# Fitting a minibinder to a bacterial four-helix bundle

A lone tryptophan sat among the leucines, cysteines and arginines of the binding site on this target, a bacterial four-helix bundle protein. The binder was a 67-residue minibinder that met it with two helices. All structures and binding effects here were computed, not measured, and may be mistaken.

Target sequence: MRIFIRVNLKRGCRATLYLLRGFGVMREFDHERLNVYQRSICFVAWTSELLDSIPKSQSVHNQLDRASTSVPLNIAEGNGKYKEADRCKYFNTARGSALECAACLDVMVAKGLLDRELAKTGKQTLIQIVSMLVGLIRSNSAGRTH

Starting binder: NELERLIRSIKLLLFSFLIPFIFKVKEKSGENGDSDSVEAIDKAIDLYEAIQDFLDELLDAVEEAEQ

Structure prediction before any mutation:
């Protein structure tokens, strides 16, 4: 029973990998084509499995859950805006949420809830997400730097 | 309980290494990918899922033994 239920209910990292098979053969919305969106969904899956081992009584549990979720949601919303200023508003919110995720991982390491080397791998993913968001913001903000 | 934490860490590390591999293959092969790149990604995911199935069974056995 337990094994049957697990195999039939793909979630977390496994469900996310379905989206990457065959280069995502079926994509319904334009934002789903963005590598930064796909990577942020992978990060959500990673945090979801990490958080299974973090007590919900730890406030950082909920903070990471909310911040990690905010990243792809703001990418999708920004990508759907017509005006560049509106797009950048949401992409910048996504960038802020990715930075908050990195801080949450640091808090978890400091509290002894997360191994330092495992946190480092999560941060490497976040660095790539932030870099892509900076690129999107710059491409939608003539003359913007920093 | 230390063994359970180790198994869970291994599961997360495997995912952490799989994703950069997938995106590197995607970048190398271009937007739509060629058949070799699609096959490489699918095979890597298949292997990852098989290893995850093994680790999940191992985790279940360890948890049952601790009851």
């Amino acid at each position: 029973m337990r094994i049957f239920i697990r195999v039939n209910l793909k979630r977390g990292c496994r469900a996310t990998l379905y989206l990457l098979r065959g280069f995502g053969v079926m994509r319904e919305f334009d934002h789903e084509r963005l590598n930064v969106y796909q990577r942020s969904i992978c990060f959500v899956a990673w945090t979801s499995e990490l958080l299974d081992s973090i007590p919900k009584s730890q406030s950082v549990h909920n903070q990471l859950d909310r911040a990690s979720t905010s990243v792809p949601l703001n990418i999708a919303e920004g990508n759907g805006k017509y005006k560049e200023a509106d797009r950048c508003k949401y992409f910048n919110t996504a960038r802020g949420s990715a930075l908050e995720c990195a801080a949450c991982l640091d808090v978890m390491v400091a509290k002894g809830l997360l191994d330092r080397e495992l946190a480092k791998t999560g941060k490497q993913t976040l660095i790539q997400i932030v870099s892509m968001l900076v690129g999107l913001i710059r491409s939608n903000s003539a003359g913007r730097t920093h | 309980n230390e063994l359970e934490r180790l198994i869970r860490s291994i599961k997360l590390l495997l995912f952490s290494f799989l994703i950069p591999f997938i995106f590197k293959v995607k970048e190398k092969s271009g937007e739509n990918g060629d058949s070799d790149s699609v096959e490489a990604i699918d095979k890597a995911i298949d292997l990852y899922e098989a290893i995850q199935d093994f680790l999940d069974e191992l985790l279940d056995a360890v948890e049952e033994a601790e009851q």

The binder's first helix laid mostly hydrophobic side chains against the target's Trp46, Cys42 and nearby leucines. Its second presented acidic residues to the target's Arg14 and Arg21. Each step was made on the running best and compared with it.

## Step 1: R8L+F23H

The first step examined R8L+F23H, and predicted binding was greatly diminished. The binder's Arg8 had made no steady contact, whereas its Phe23 had rested against the target's Leu20, Asn35, Gln38 and Arg39. The variant could not be placed reliably. The smaller, more polar histidine was the likelier cause, though neither mutation was tried alone.

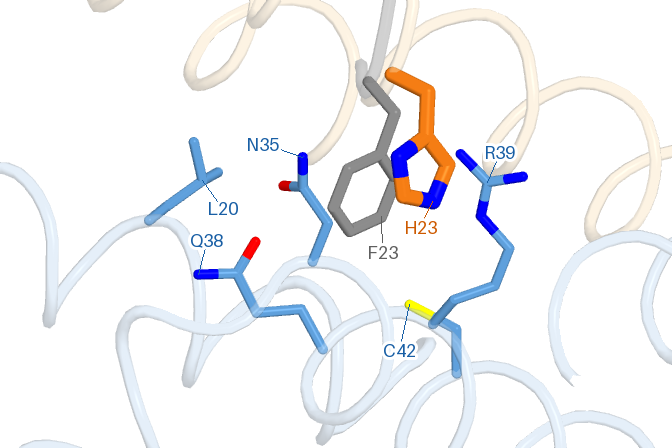
F23H near the target's Leu20, Asn35, Gln38 and Arg39, with the old side chain gray, the new one orange and target residues blue. Dashes in these pictures mark polar contacts in a single prediction; the text follows the consensus of the predictions, so the two can differ.

## Step 2: E49Q+D53E

The E49Q+D53E variant showed poorer predicted binding. Neutralizing the binder's Glu49 removed its salt bridge to the target's Arg21, leaving the glutamine against Leu17, while the binder's Glu53 kept the bridge to Arg14. The binder also shifted, pulling its Phe15 off the target's Cys13, Leu17 and Cys42. The lost charge may have been responsible.

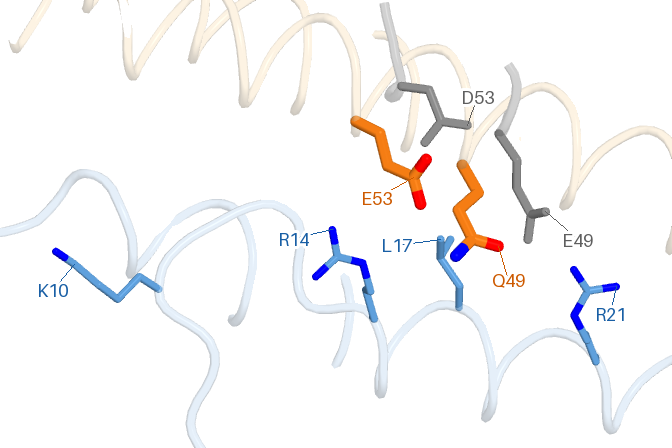
E49Q+D53E with the target's Arg14, Leu17 and Arg21.

## Step 3: I19T

The I19T variant's predicted grip was about as tight as before, so the starting design stayed. Threonine, branched like isoleucine but smaller and more polar, still touched the target's Cys42. The binder's Phe23 traded the target's Asn35 for Cys42, and its Asp42 lost a hydrogen bond to the target's Gly22 backbone.

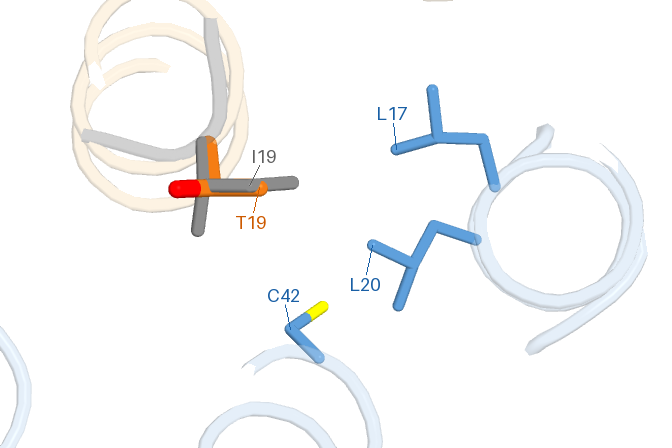
I19T beside the target's Leu17, Leu20 and Cys42.

## Step 4: P20D+D42N

Against the running best, P20D+D42N won on predicted affinity, and both mutations were carried forward. The binder's Pro20 had lacked a steady partner, but Asp20 formed a salt bridge with the target's Arg39. Removing proline may also have steadied the helix. The binder's Asn42 only grazed the target's Arg21 and Gly22, giving up the aspartate's hydrogen bond to Gly22.

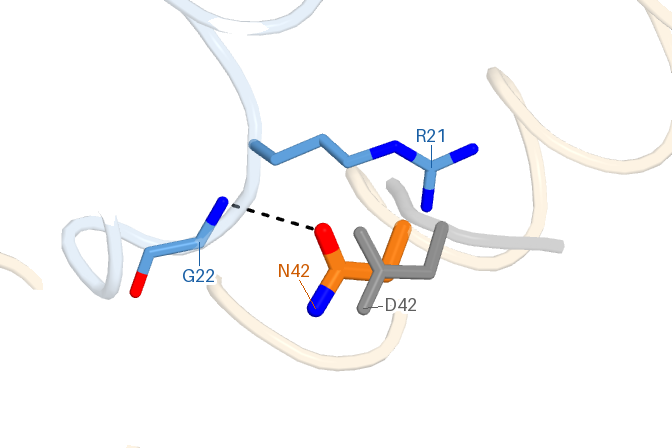
D42N next to the target's Arg21 and Gly22.

## Step 5: N42D

Next came the reversion N42D, which sharply weakened predicted binding. The binder's Asp42 gained a salt bridge to the target's Arg21, but the pose moved, and its Ile19, Phe23 and Val38 lost the target's Arg39, Asn35 and Gly22, respectively. Asparagine was thus preferred in this background, perhaps because the new ion pair came at the expense of packing elsewhere.

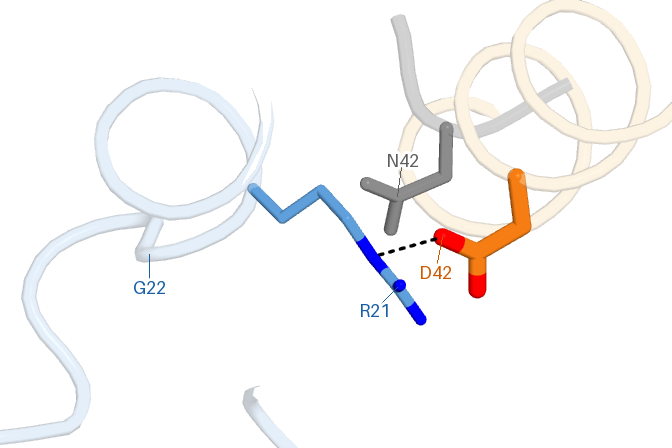
N42D with the target's Arg21 and Gly22.

## Step 6: I45F

The I45F variant showed much poorer modelled binding. The binder's Ile45 had nestled against the target's Leu17 and Arg21, whereas phenylalanine lay against Leu20. The binder shifted, and its Phe15 left the target's Cys42. The ring was probably too bulky for this spot.

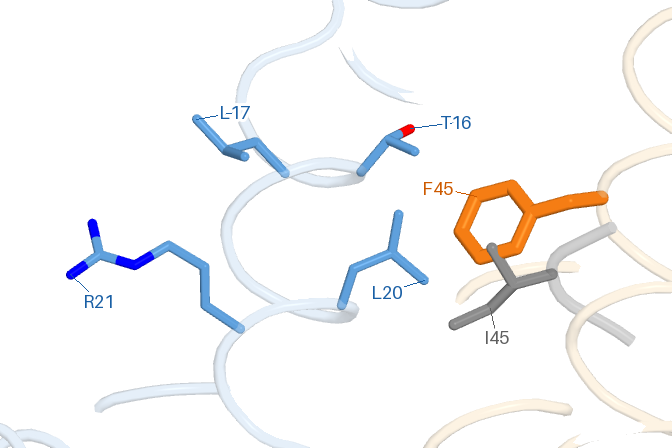
I45F among the target's Thr16, Leu17, Leu20 and Arg21.

## Step 7: F15G+K26R

With F15G+K26R, the predicted grip was far looser. The binder's Phe15 had spanned the target's Cys13, Leu17, Cys42 and Trp46, but glycine scarcely reached Trp46. The binder's Arg26 hydrogen-bonded to the target's Gln38 instead of Asn35 and sat near the like-charged Arg27. Losing the ring for a helix-weakening glycine probably mattered most, though charge repulsion could have contributed.

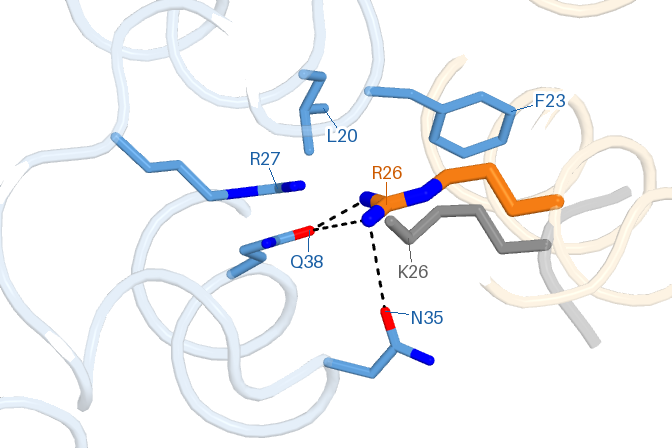
K26R near the target's Phe23, Arg27, Asn35 and Gln38.

## Step 8: D20M+F23E

Against the running best, D20M+F23E lost heavily on predicted affinity. No trustworthy binding arrangement emerged. Methionine could not replace the binder's salt bridge to the target's Arg39, and glutamate put a charge where a ring had covered the target's Leu20. As in step 1, replacing the binder's Phe23 was a plausible, unproven cause.

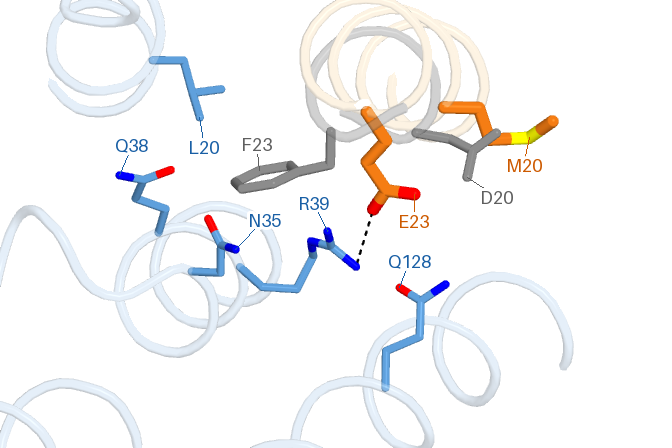
D20M+F23E with the target's Leu20, Asn35, Gln38 and Arg39.

## Step 9: F15Y+Q52D

This step examined F15Y+Q52D, which enhanced predicted binding and became the running best. The binder's Tyr15 kept the ring against the target's Cys13, Cys42 and Trp46, left Leu17, and added a hydrogen bond to Thr16. Its Asp52 replaced a backbone hydrogen bond to the target's Arg14 with a salt bridge, while its Asp56 lost its own bridge to that arginine. Either mutation, or both, could have helped.

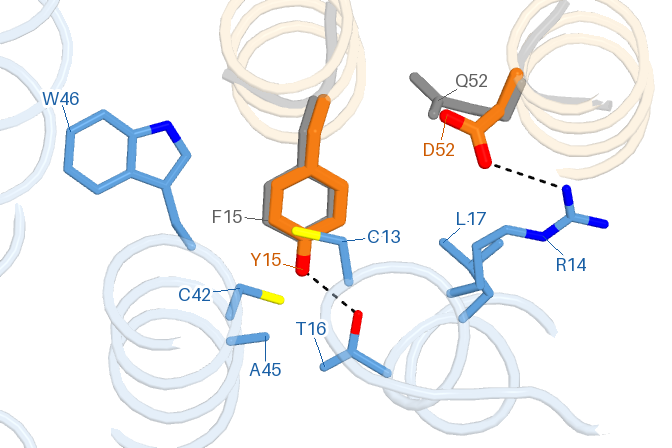
F15Y+Q52D with the target's Cys13, Arg14, Thr16, Cys42 and Trp46.

## Step 10: L12T+E49D

The L12T+E49D variant showed far poorer predicted binding. The binder's Leu12 had fitted against the target's Trp46, Leu50 and Leu118. Threonine lost Leu50 and a backbone hydrogen bond to Trp46. The binder's Asp49 left the target's Leu17 but bridged both Arg14 and Arg21 and hydrogen-bonded to Tyr18. Those polar gains apparently could not offset the lost hydrophobic packing.

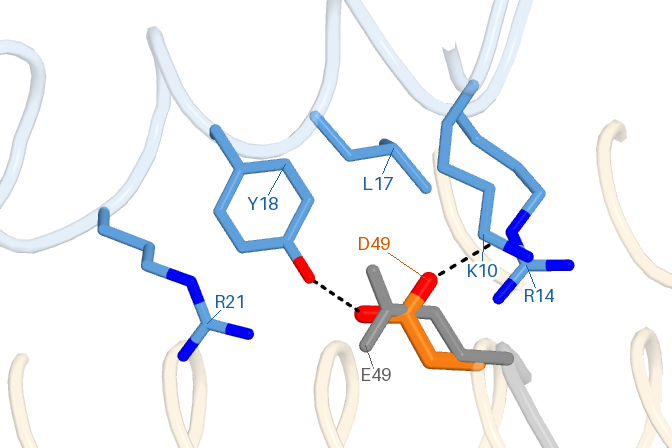
E49D with the target's Arg14, Leu17, Tyr18 and Arg21.

## Step 11: L12K+E49D

The L12K+E49D variant's computed grip was much looser than the running best's. The binder's Lys12 retained only the target's Leu118, while its Asp49 again bridged Arg14 and Arg21. A charged side chain likely suited the greasy patch poorly, although E49D, shared with step 10, could also have hurt.

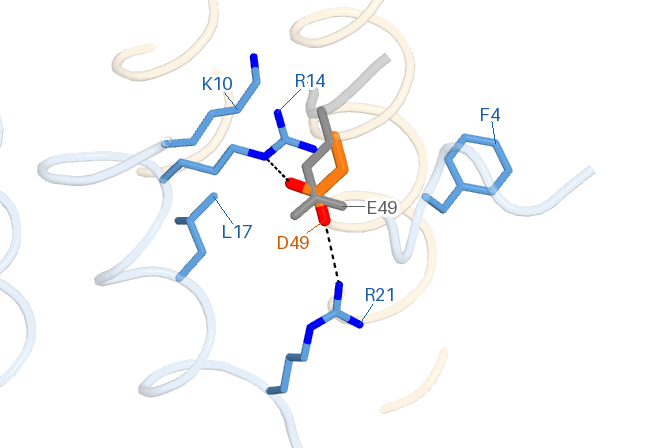
E49D near the target's Arg14, Leu17 and Arg21.

## Step 12: Y48L+E64Q

Against the running best, Y48L+E64Q lost by a wide margin on predicted affinity. The binder's Tyr48 had lain against the target's Arg14 and Leu17, and leucine kept only Leu17. Its Tyr15 also lost the target's Thr16 and Cys42. Binder position 64 had no steady contact before or after, which pointed toward the missing aromatic ring.

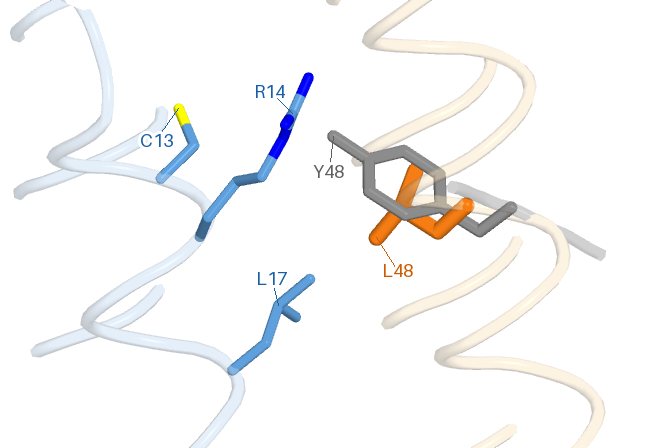
Y48L beside the target's Cys13, Arg14 and Leu17.

## Step 13: L12A+E64L

Here the mutations were L12A+E64L, and predicted binding fell steeply. The binder's Ala12 merely brushed the target's Trp46 and Leu118 and no longer reached Leu50. With binder position 64 again making no steady contact, the result suggested that position 12 needed size as well as hydrophobicity.

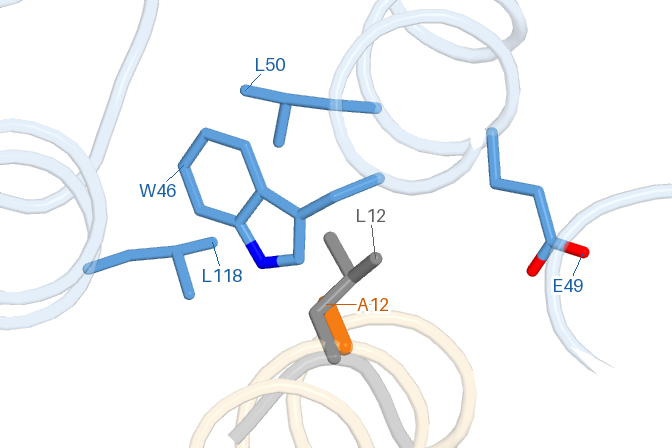
L12A with the target's Trp46, Leu50 and Leu118.

## Step 14: V38Q

The V38Q variant showed essentially unchanged predicted binding and was not kept. The binder's Val38 had touched the target's loop residue Phe23. Glutamine instead lay against Gly22 and hydrogen-bonded to the Leu20 backbone, apparently an even trade.

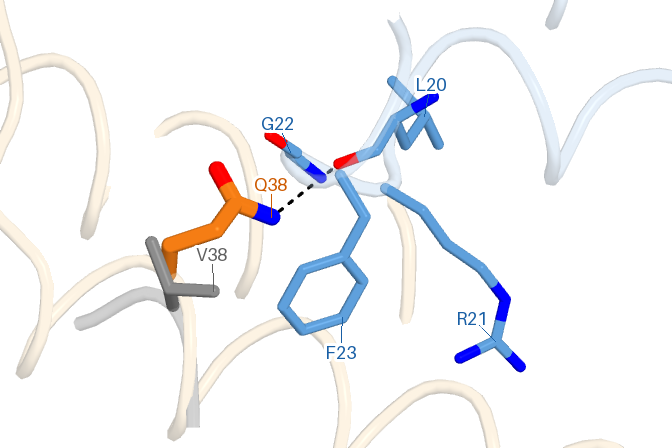
V38Q near the target's Leu20, Gly22 and Phe23.

## Step 15: I19T

On this newer background, I19T gave a tighter predicted grip and was carried forward. The binder's Thr19 kept the target's Cys42 but let go of Arg39. Elsewhere, the binder's Phe23 reached Cys42, its Lys26 hydrogen-bonded to the target's Leu19 backbone, and its Asn42 to Arg21. The same mutation had tied in step 3, so its benefit seemed to depend on the changes adopted since.

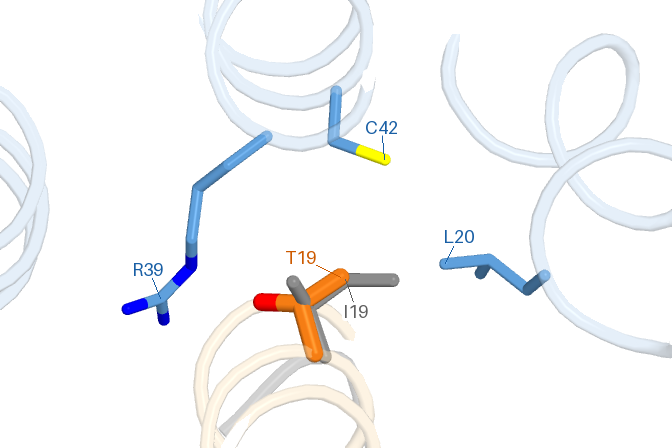
I19T with the target's Leu20, Arg39 and Cys42.

## Step 16: L12D+I45N

Against the running best, L12D+I45N lost badly on predicted affinity, and no reliable pose was found. The binder's Leu12 had covered the target's Trp46, Leu50 and Leu118, and its Ile45 had covered Leu17, Leu20 and Arg21. Making both polar probably undermined both helices' hold.

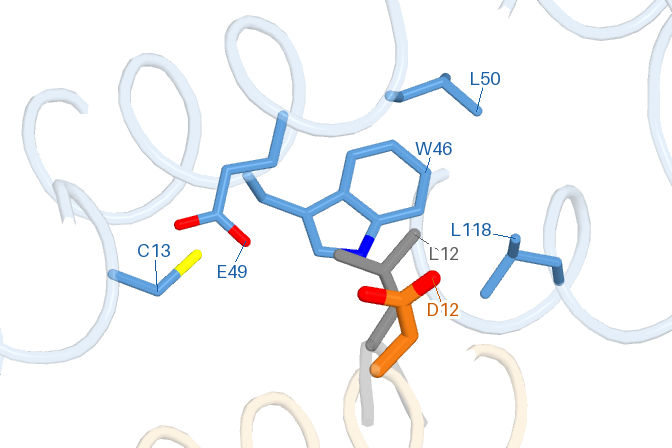
L12D among the target's Trp46, Leu50 and Leu118.

## The resulting design and what the target favored

The overall best came from step 15 and carried F15Y+I19T+P20D+D42N+Q52D. It was predicted to bind far better than the start, with a confidently modelled interface.

Final binder: NELERLIRSIKLLLYSFLTDFIFKVKEKSGENGDSDSVEAINKAIDLYEAIDDFLDELLDAVEEAEQ

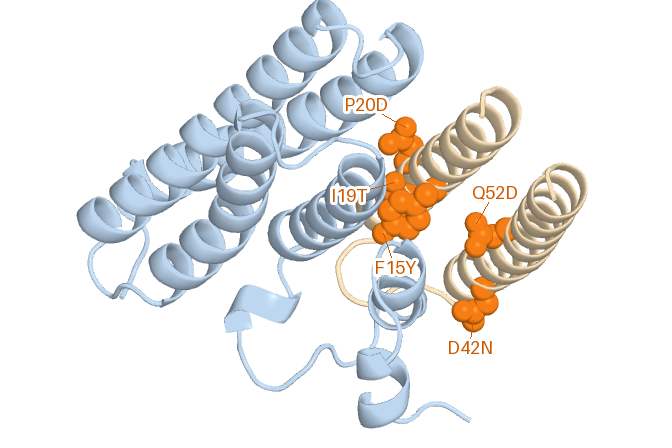
The whole final complex, with the target pale blue, the binder pale orange and side chains that differ from the start as orange spheres.

The predictions favored a hydrophobic core on the binder: leucine at 12 against the target's Trp46, Leu50 and Leu118, an aromatic ring at 15 by Cys13 and Cys42, and phenylalanine at 23 over Leu20. On the second helix, they favored isoleucine at 45 and tyrosine at 48, both against the target's Leu17.

Around that core, they favored binder acids facing target arginines: Asp20 toward Arg39, Glu49 toward Arg21, and Asp52 and Asp53 toward Arg14. Binder position 42 did better as neutral asparagine, 19 suited threonine in the later background, and 38 accepted valine or glutamine.

The changes to avoid were shrinking core residues, making them charged, or putting a bulky ring at 45, though much of that evidence came from paired mutations. Extra salt bridges did not rescue predicted binding when the packing gave way.